A phenylalanine in a loop, flanked by a proline and an aspartate, marks the site on this target, a bacteriocin-protection (YdeI or OmpD-associated) protein from Jiangellaceae. Every structure, gain, loss and tie described here is computed rather than measured.

Target sequence: MATAEFEALLIDDDGPGCGFALPFDPKAAYGKARAPVLVSVNGTPPFRTTVAVYGGAGWIGLRKAQRADLGVDVGDTVHVAIEPDDQPRVVDVPRELSAALAADPAALRAYESMSFSHRKRYADWIAEGRKQQTRDERAAKAVRMITDGDRTP

Starting minibinder, 89 residues: SLLIIDQVFQRNGNLVITLRDVTVIVFADPIIRVRFRVPDPDSDDDVDIVITFGERTVRVVIRFAGQRFDRILRRGEPVRVRFRRRPRR

Predicted starting complex, target first:
């Protein structure tokens, strides 16, 4: 989705503590107000957090340890880069599903085109099988369902 | 085909931008410079939006596919921006 860059004043507010306000509405930009985001302050590697809402504005808090690591404090102006954290997290694909998808390139392409949520549902369903035979059977069924366009097991 | 930014105007000191069906309000207080980079789902190009707030005006610079819109907006002045898309690869 959108990335944004801006200068922000670090302030300490009784409610949310130390942090900065977003200069835009996070619900409009990200689809929900309390959106998961990746935030970079002063060009440092980004950290994961969730937008808070205080006084009708989006807010990013910086914990004391974070401020110490960054060398910043209340009253400083910082450069912020922020983007939605909607990139697929790594799905722990069970070896049974990996093997079955490797043997079927069309199914692999279909699986990789799915959202993180749908890929995770298949992976978890297979991994929940306690017996090897169950996981093998679920992996084979998953490949057929994926090829048929089913987004959930 | 065209990318249309339907409305860019100031309302109560804030900048309102409508891109397709998404409306973004950029808060002028505190006075800041904000840059957005928005992927266009219908092309390989990004929309780059730079907003600079002055005391009574807002400068809006939008770039897309080598094209440029650059205007200083007065309070309540609506603007519609149209850009051509490049073919997808």

In the binder's third strand, I25 and F27 form backbone hydrogen bonds with target D25 and P23. In its fourth, R35 and R37 do the same with target E5 and T3. Each round makes replacements in the template, the best binder so far.

Round 1 makes Q7→V in the first strand and I31→G in the fourth, where neither old residue keeps contact with the target. Is binding diminished in this variant?

Prediction: No; it is greatly enhanced, and both replacements enter the template. Neither new residue holds a contact either, but binder T23 now rests against target A28 and forms a backbone hydrogen bond with target A29. An indirect effect on the binder's shape is plausible, though neither replacement can be credited alone.

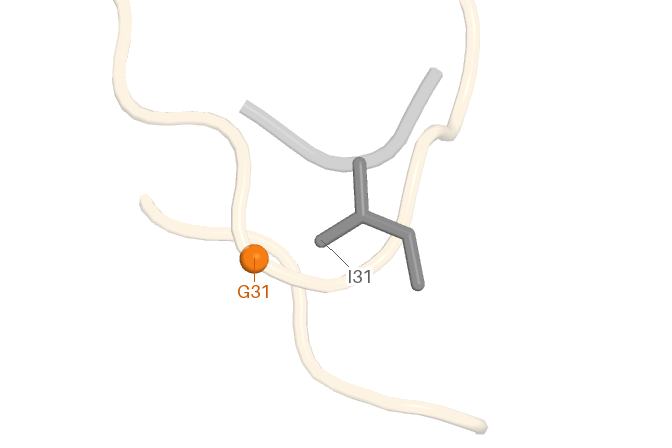
I31→G, with the old binder laid onto the new pose, the old side chain gray and the new residue orange; target residues, blue in close-ups, are too distant to appear. Each close-up shows one of several predicted models, with close polar atoms joined by dashes; some don't hold up in repeat predictions, and the text doesn't count them.

Round 2 tries R35→L, at an arginine whose backbone bonds to target E5. Is binding up, down or flat?

Prediction: Flat, and the template stays. Leucine keeps the bond, and binder I25 gains contact with target D25. A bond between backbones probably has little need for this particular side chain.

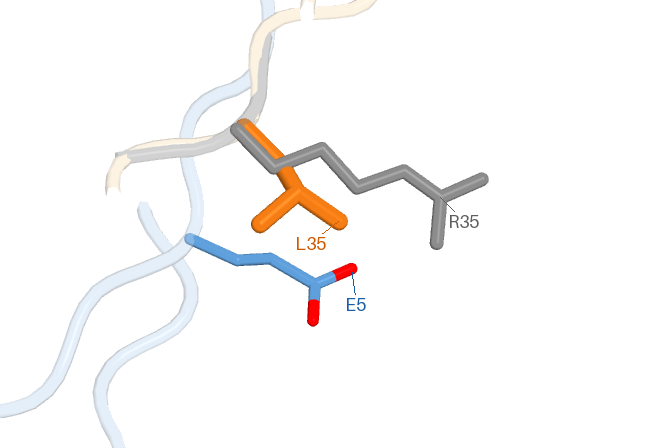
R35→L beside target E5.

Round 3 pairs F27→D with R37→L. Binder F27 lies against target P23, F24 and D25, while binder R37 bonds to the backbone of target T3. What is the net effect on binding?

Prediction: A net loss, so neither is kept. Both backbone bonds survive, but aspartate loses the ring's packing. A small, charged group likely suits the target's proline and phenylalanine poorly, although R37→L may contribute.

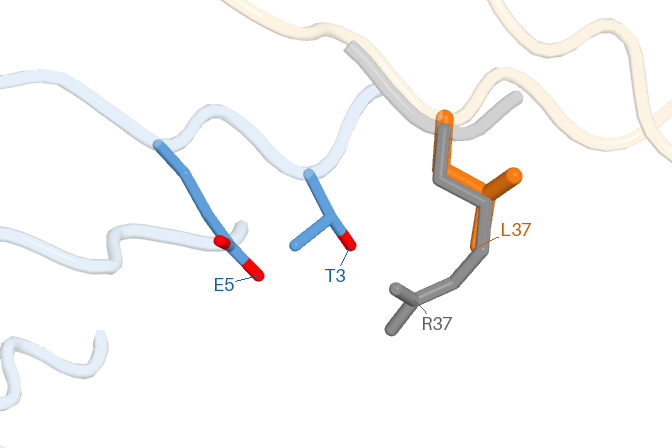
R37→L with target T3 and E5.

Round 4 combines I25→T and F27→M. In the template, I25 bonds to target D25 and leans on target A28, and binder F27 covers target P23 through D25. Is binding diminished?

Prediction: Yes, diminished, and the template stands. The backbone bonds remain, but threonine loses target A28, and methionine reaches only target P23 and F24. Thinner packing at either position could explain the loss.

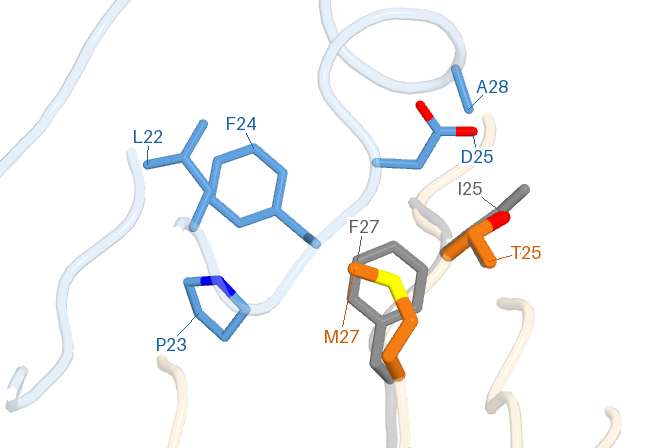
F27→M and I25→T among target L22, P23, F24, D25 and A28.

Round 5 makes T23→I, where threonine touches target A28 and bonds to the backbone of target A29. Does binding go up, go down or stay flat?

Prediction: Flat, so threonine stays. Isoleucine preserves both interactions, and binder I32 picks up target P23. Both side chains branch close to the backbone, which may make them interchangeable beside this target helix.

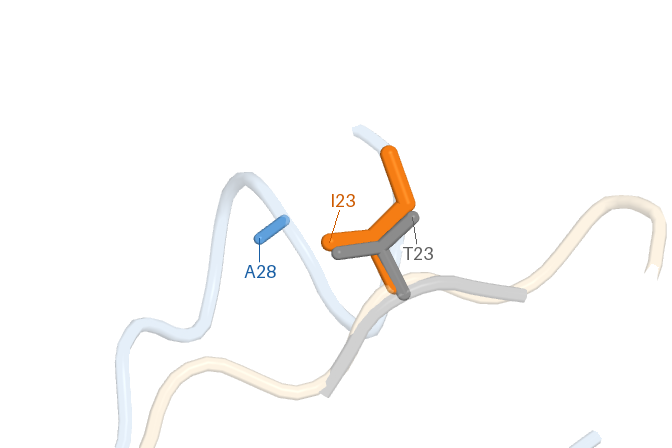
T23→I next to target A28.

Round 6 joins I25→T to R37→E. The isoleucine contacts target D25 and A28, and the arginine pairs with target T3. What is the net effect on binding?

Prediction: A net loss, and the pair is set aside. Both backbone bonds persist, while threonine again gives up target A28. The repetition suggests that this nonpolar contact matters, but the charge reversal at binder position 37 could also be costly.

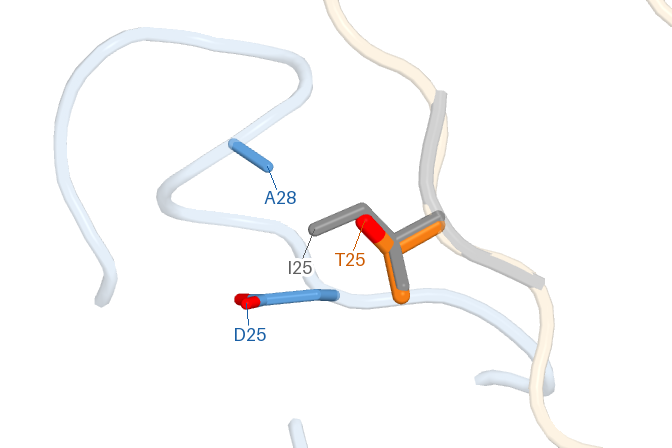
I25→T with target D25 and A28.

Round 7 tries I25→Y alone, replacing the same isoleucine beside target D25 and A28. Is binding diminished?

Prediction: Yes, greatly, and the template keeps isoleucine. Tyrosine holds the backbone bond but loses target A28. Binder T23 also parts from target A28 and A29, and binder F27 from target D25. The bulky ring probably fits badly here and unsettles its neighbours along the strand.

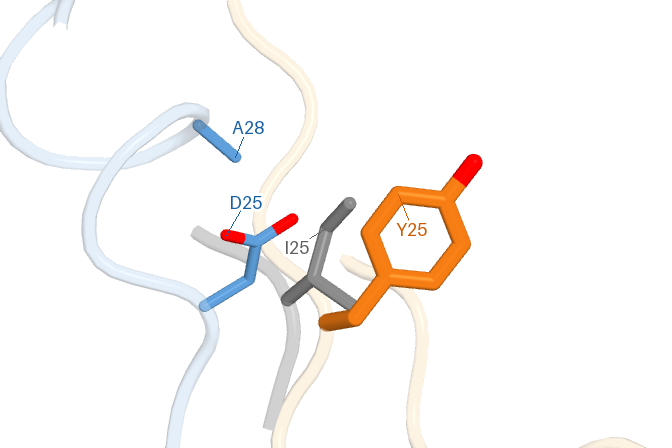
I25→Y with target D25 and A28.

Round 8 makes V24→L, at a third-strand valine with no lasting target contact. Up, down or flat: where does binding go?

Prediction: Up, and the replacement joins the template. Leucine only grazes target A2 and A29. Its longer nonpolar side chain may fill a little space near these alanines, though such faint contacts do not fully explain the gain.

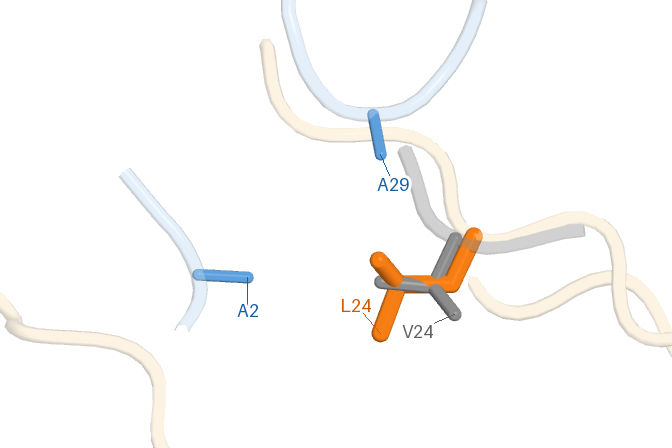
V24→L near target A2 and A29.

Round 9 combines I25→Y with F27→I. The old isoleucine sits against target A28, and the old phenylalanine against target P23, F24 and D25. What is the net effect on binding?

Prediction: A net loss, leaving the template unchanged. With the backbone bonds intact, tyrosine shifts its packing from target A28 to D25, while the new isoleucine touches only target P23 and F24. Both may fit less well. The loss is milder than with I25→Y alone, but the template differs too, so F27→I cannot be called a rescue.

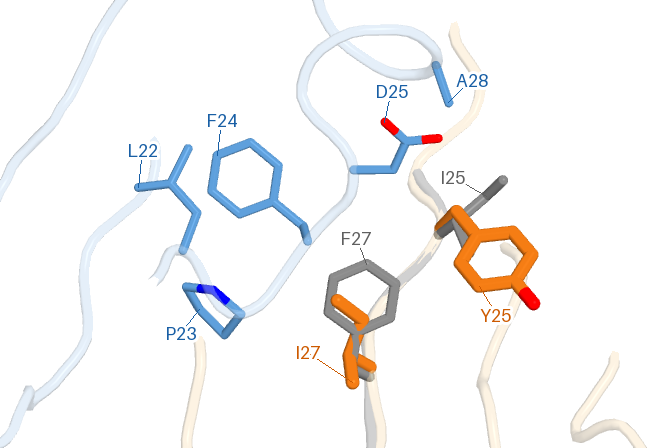
F27→I and I25→Y among target L22, P23, F24, D25 and A28.

Round 10 tries I32→Q, at a fourth-strand residue that has no consistent contact with the target. Is binding diminished?

Prediction: No, it is about the same, and the template stays. Glutamine just brushes target E7, which suggests a peripheral position with room for polar or nonpolar side chains.

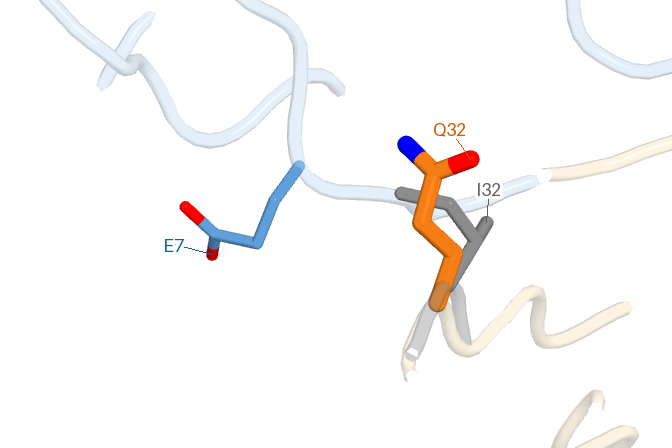
I32→Q near target E7.

Round 11 makes V34→I and R35→L. The valine nestles against target F6 and P23, and the arginine bonds to the backbone of target E5. Is binding up, down or flat?

Prediction: Flat, and neither is carried forward. Isoleucine keeps the valine's partners, while leucine retains the bond and adds packing against target E5. Valine seems already large enough for its place.

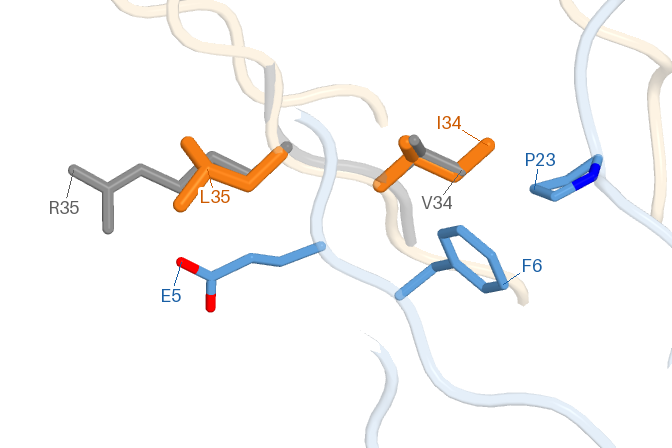
V34→I and R35→L with target E5, F6 and P23, the old binder laid onto the new pose.

Round 12 pairs V26→W with R37→S. The valine lightly touches target P23 and F24, and the arginine bonds to target T3. What is the net effect on binding?

Prediction: A large net loss, and both are dropped. The variant cannot be placed reliably on the target, so its contacts are unknown. Tryptophan may crowd the target loop or disturb the binder's fold, but its effect cannot be separated from the serine's.

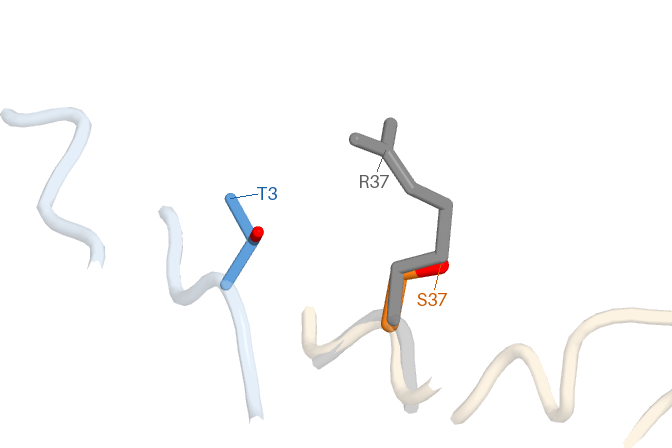
R37→S beside target T3, the variant laid onto the earlier design's pose.

Round 13 makes F36→Y, at a fourth-strand ring lying against target A4 and F24. Is binding diminished?

Prediction: Yes, diminished, so phenylalanine stays. Tyrosine keeps both partners, but binder V34 loses target F6, and binder V38 loses target A2. The added hydroxyl probably lacks room or a polar partner on this nonpolar patch and nudges the strand aside.

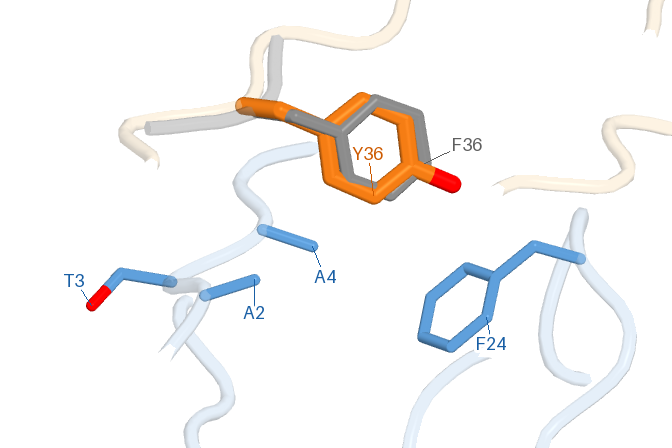
F36→Y among target A2, T3, A4 and F24.

Round 14 combines F27→V and F36→Q. Both old rings touch target F24, the first also meeting target P23 and D25, the second target A4. Does binding go up, go down or stay flat?

Prediction: Far down, and the template stands. No dependable arrangement of the complex emerges, so no new contacts can be read. Removing both rings likely strips away much of the nonpolar cover around target F24, though each replacement's share is unknown.

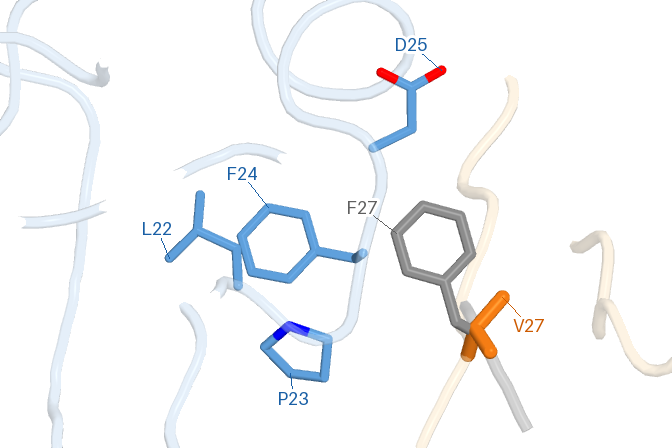
F27→V with target L22, P23, F24 and D25, the variant laid onto the earlier design's pose.

Round 15 tries R35→M, at the arginine paired through its backbone with target E5. What is the net effect on binding?

Prediction: No net effect, and arginine remains. Methionine keeps the bond and lies against target E5, while binder V38 loses target A2. As with leucine, the backbone appears to matter more here than the charge.

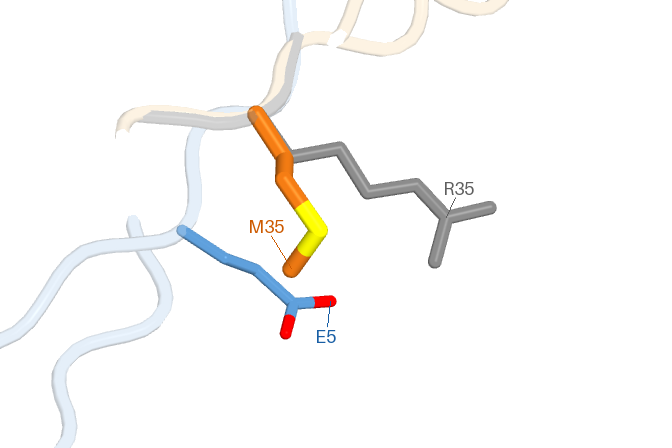
R35→M beside target E5.

Round 16 makes R88→K, in a binder loop where arginine has no stable target contact. Is binding diminished?

Prediction: No, it is essentially unchanged, and the template stays. Lysine finds no lasting partner either, so the target probably notices little of this swap between positive charges.

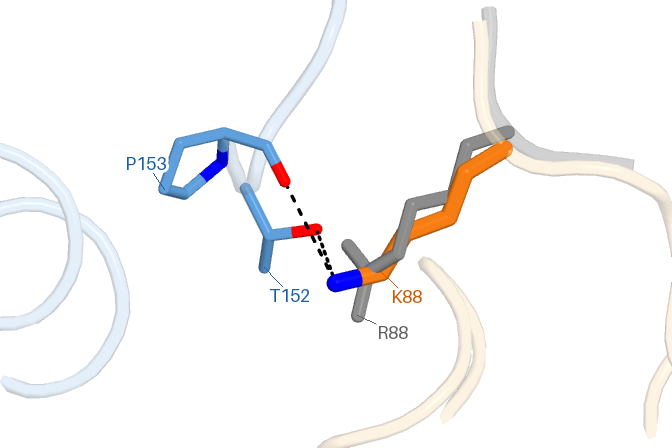
R88→K with target T152 and P153, the old binder laid onto the new pose.

The best design overall is the template from round 8, carrying Q7→V, V24→L and I31→G, and it is predicted to bind far better than the start.

Its sequence: SLLIIDVVFQRNGNLVITLRDVTLIVFADPGIRVRFRVPDPDSDDDVDIVITFGERTVRVVIRFAGQRFDRILRRGEPVRVRFRRRPRR

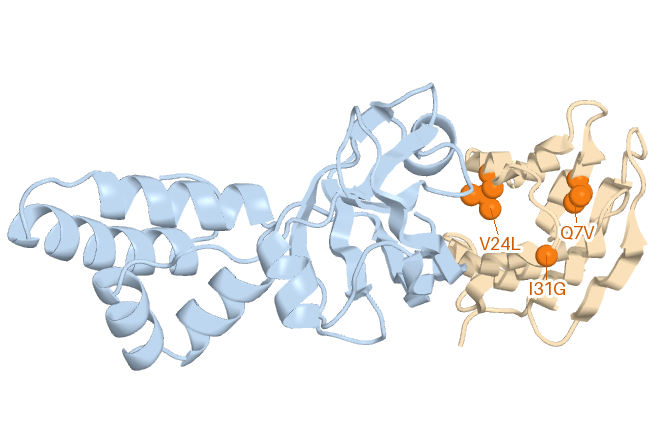
The whole final complex, with the target pale blue, the binder pale orange and the side chains that differ from the start as orange spheres.

What, then, does this target want? The predictions favor two binder strands anchored by backbone hydrogen bonds: positions 23, 25 and 27 to target A29, D25 and P23, and positions 35 and 37 to target E5 and T3. Nonpolar packing completes the interface, with binder F27 and F36 against target F24, binder I25 against target A28, and binder V38 against target A2. The case for F27 rests on paired replacements only.

Elsewhere in the binder, they favor leucine at 24, and valine at 7 together with glycine at 31. They accept threonine or isoleucine at 23 and valine or isoleucine at 34, and tolerate the replacements tried at 32, 35 and 88. Arginine is the cautious choice at 37, where it is never replaced alone. The predictions argue most directly against tyrosine at binder positions 25 and 36, and less certainly against threonine at 25, tryptophan at 26, and giving up the aromatic ring at 27 or 36.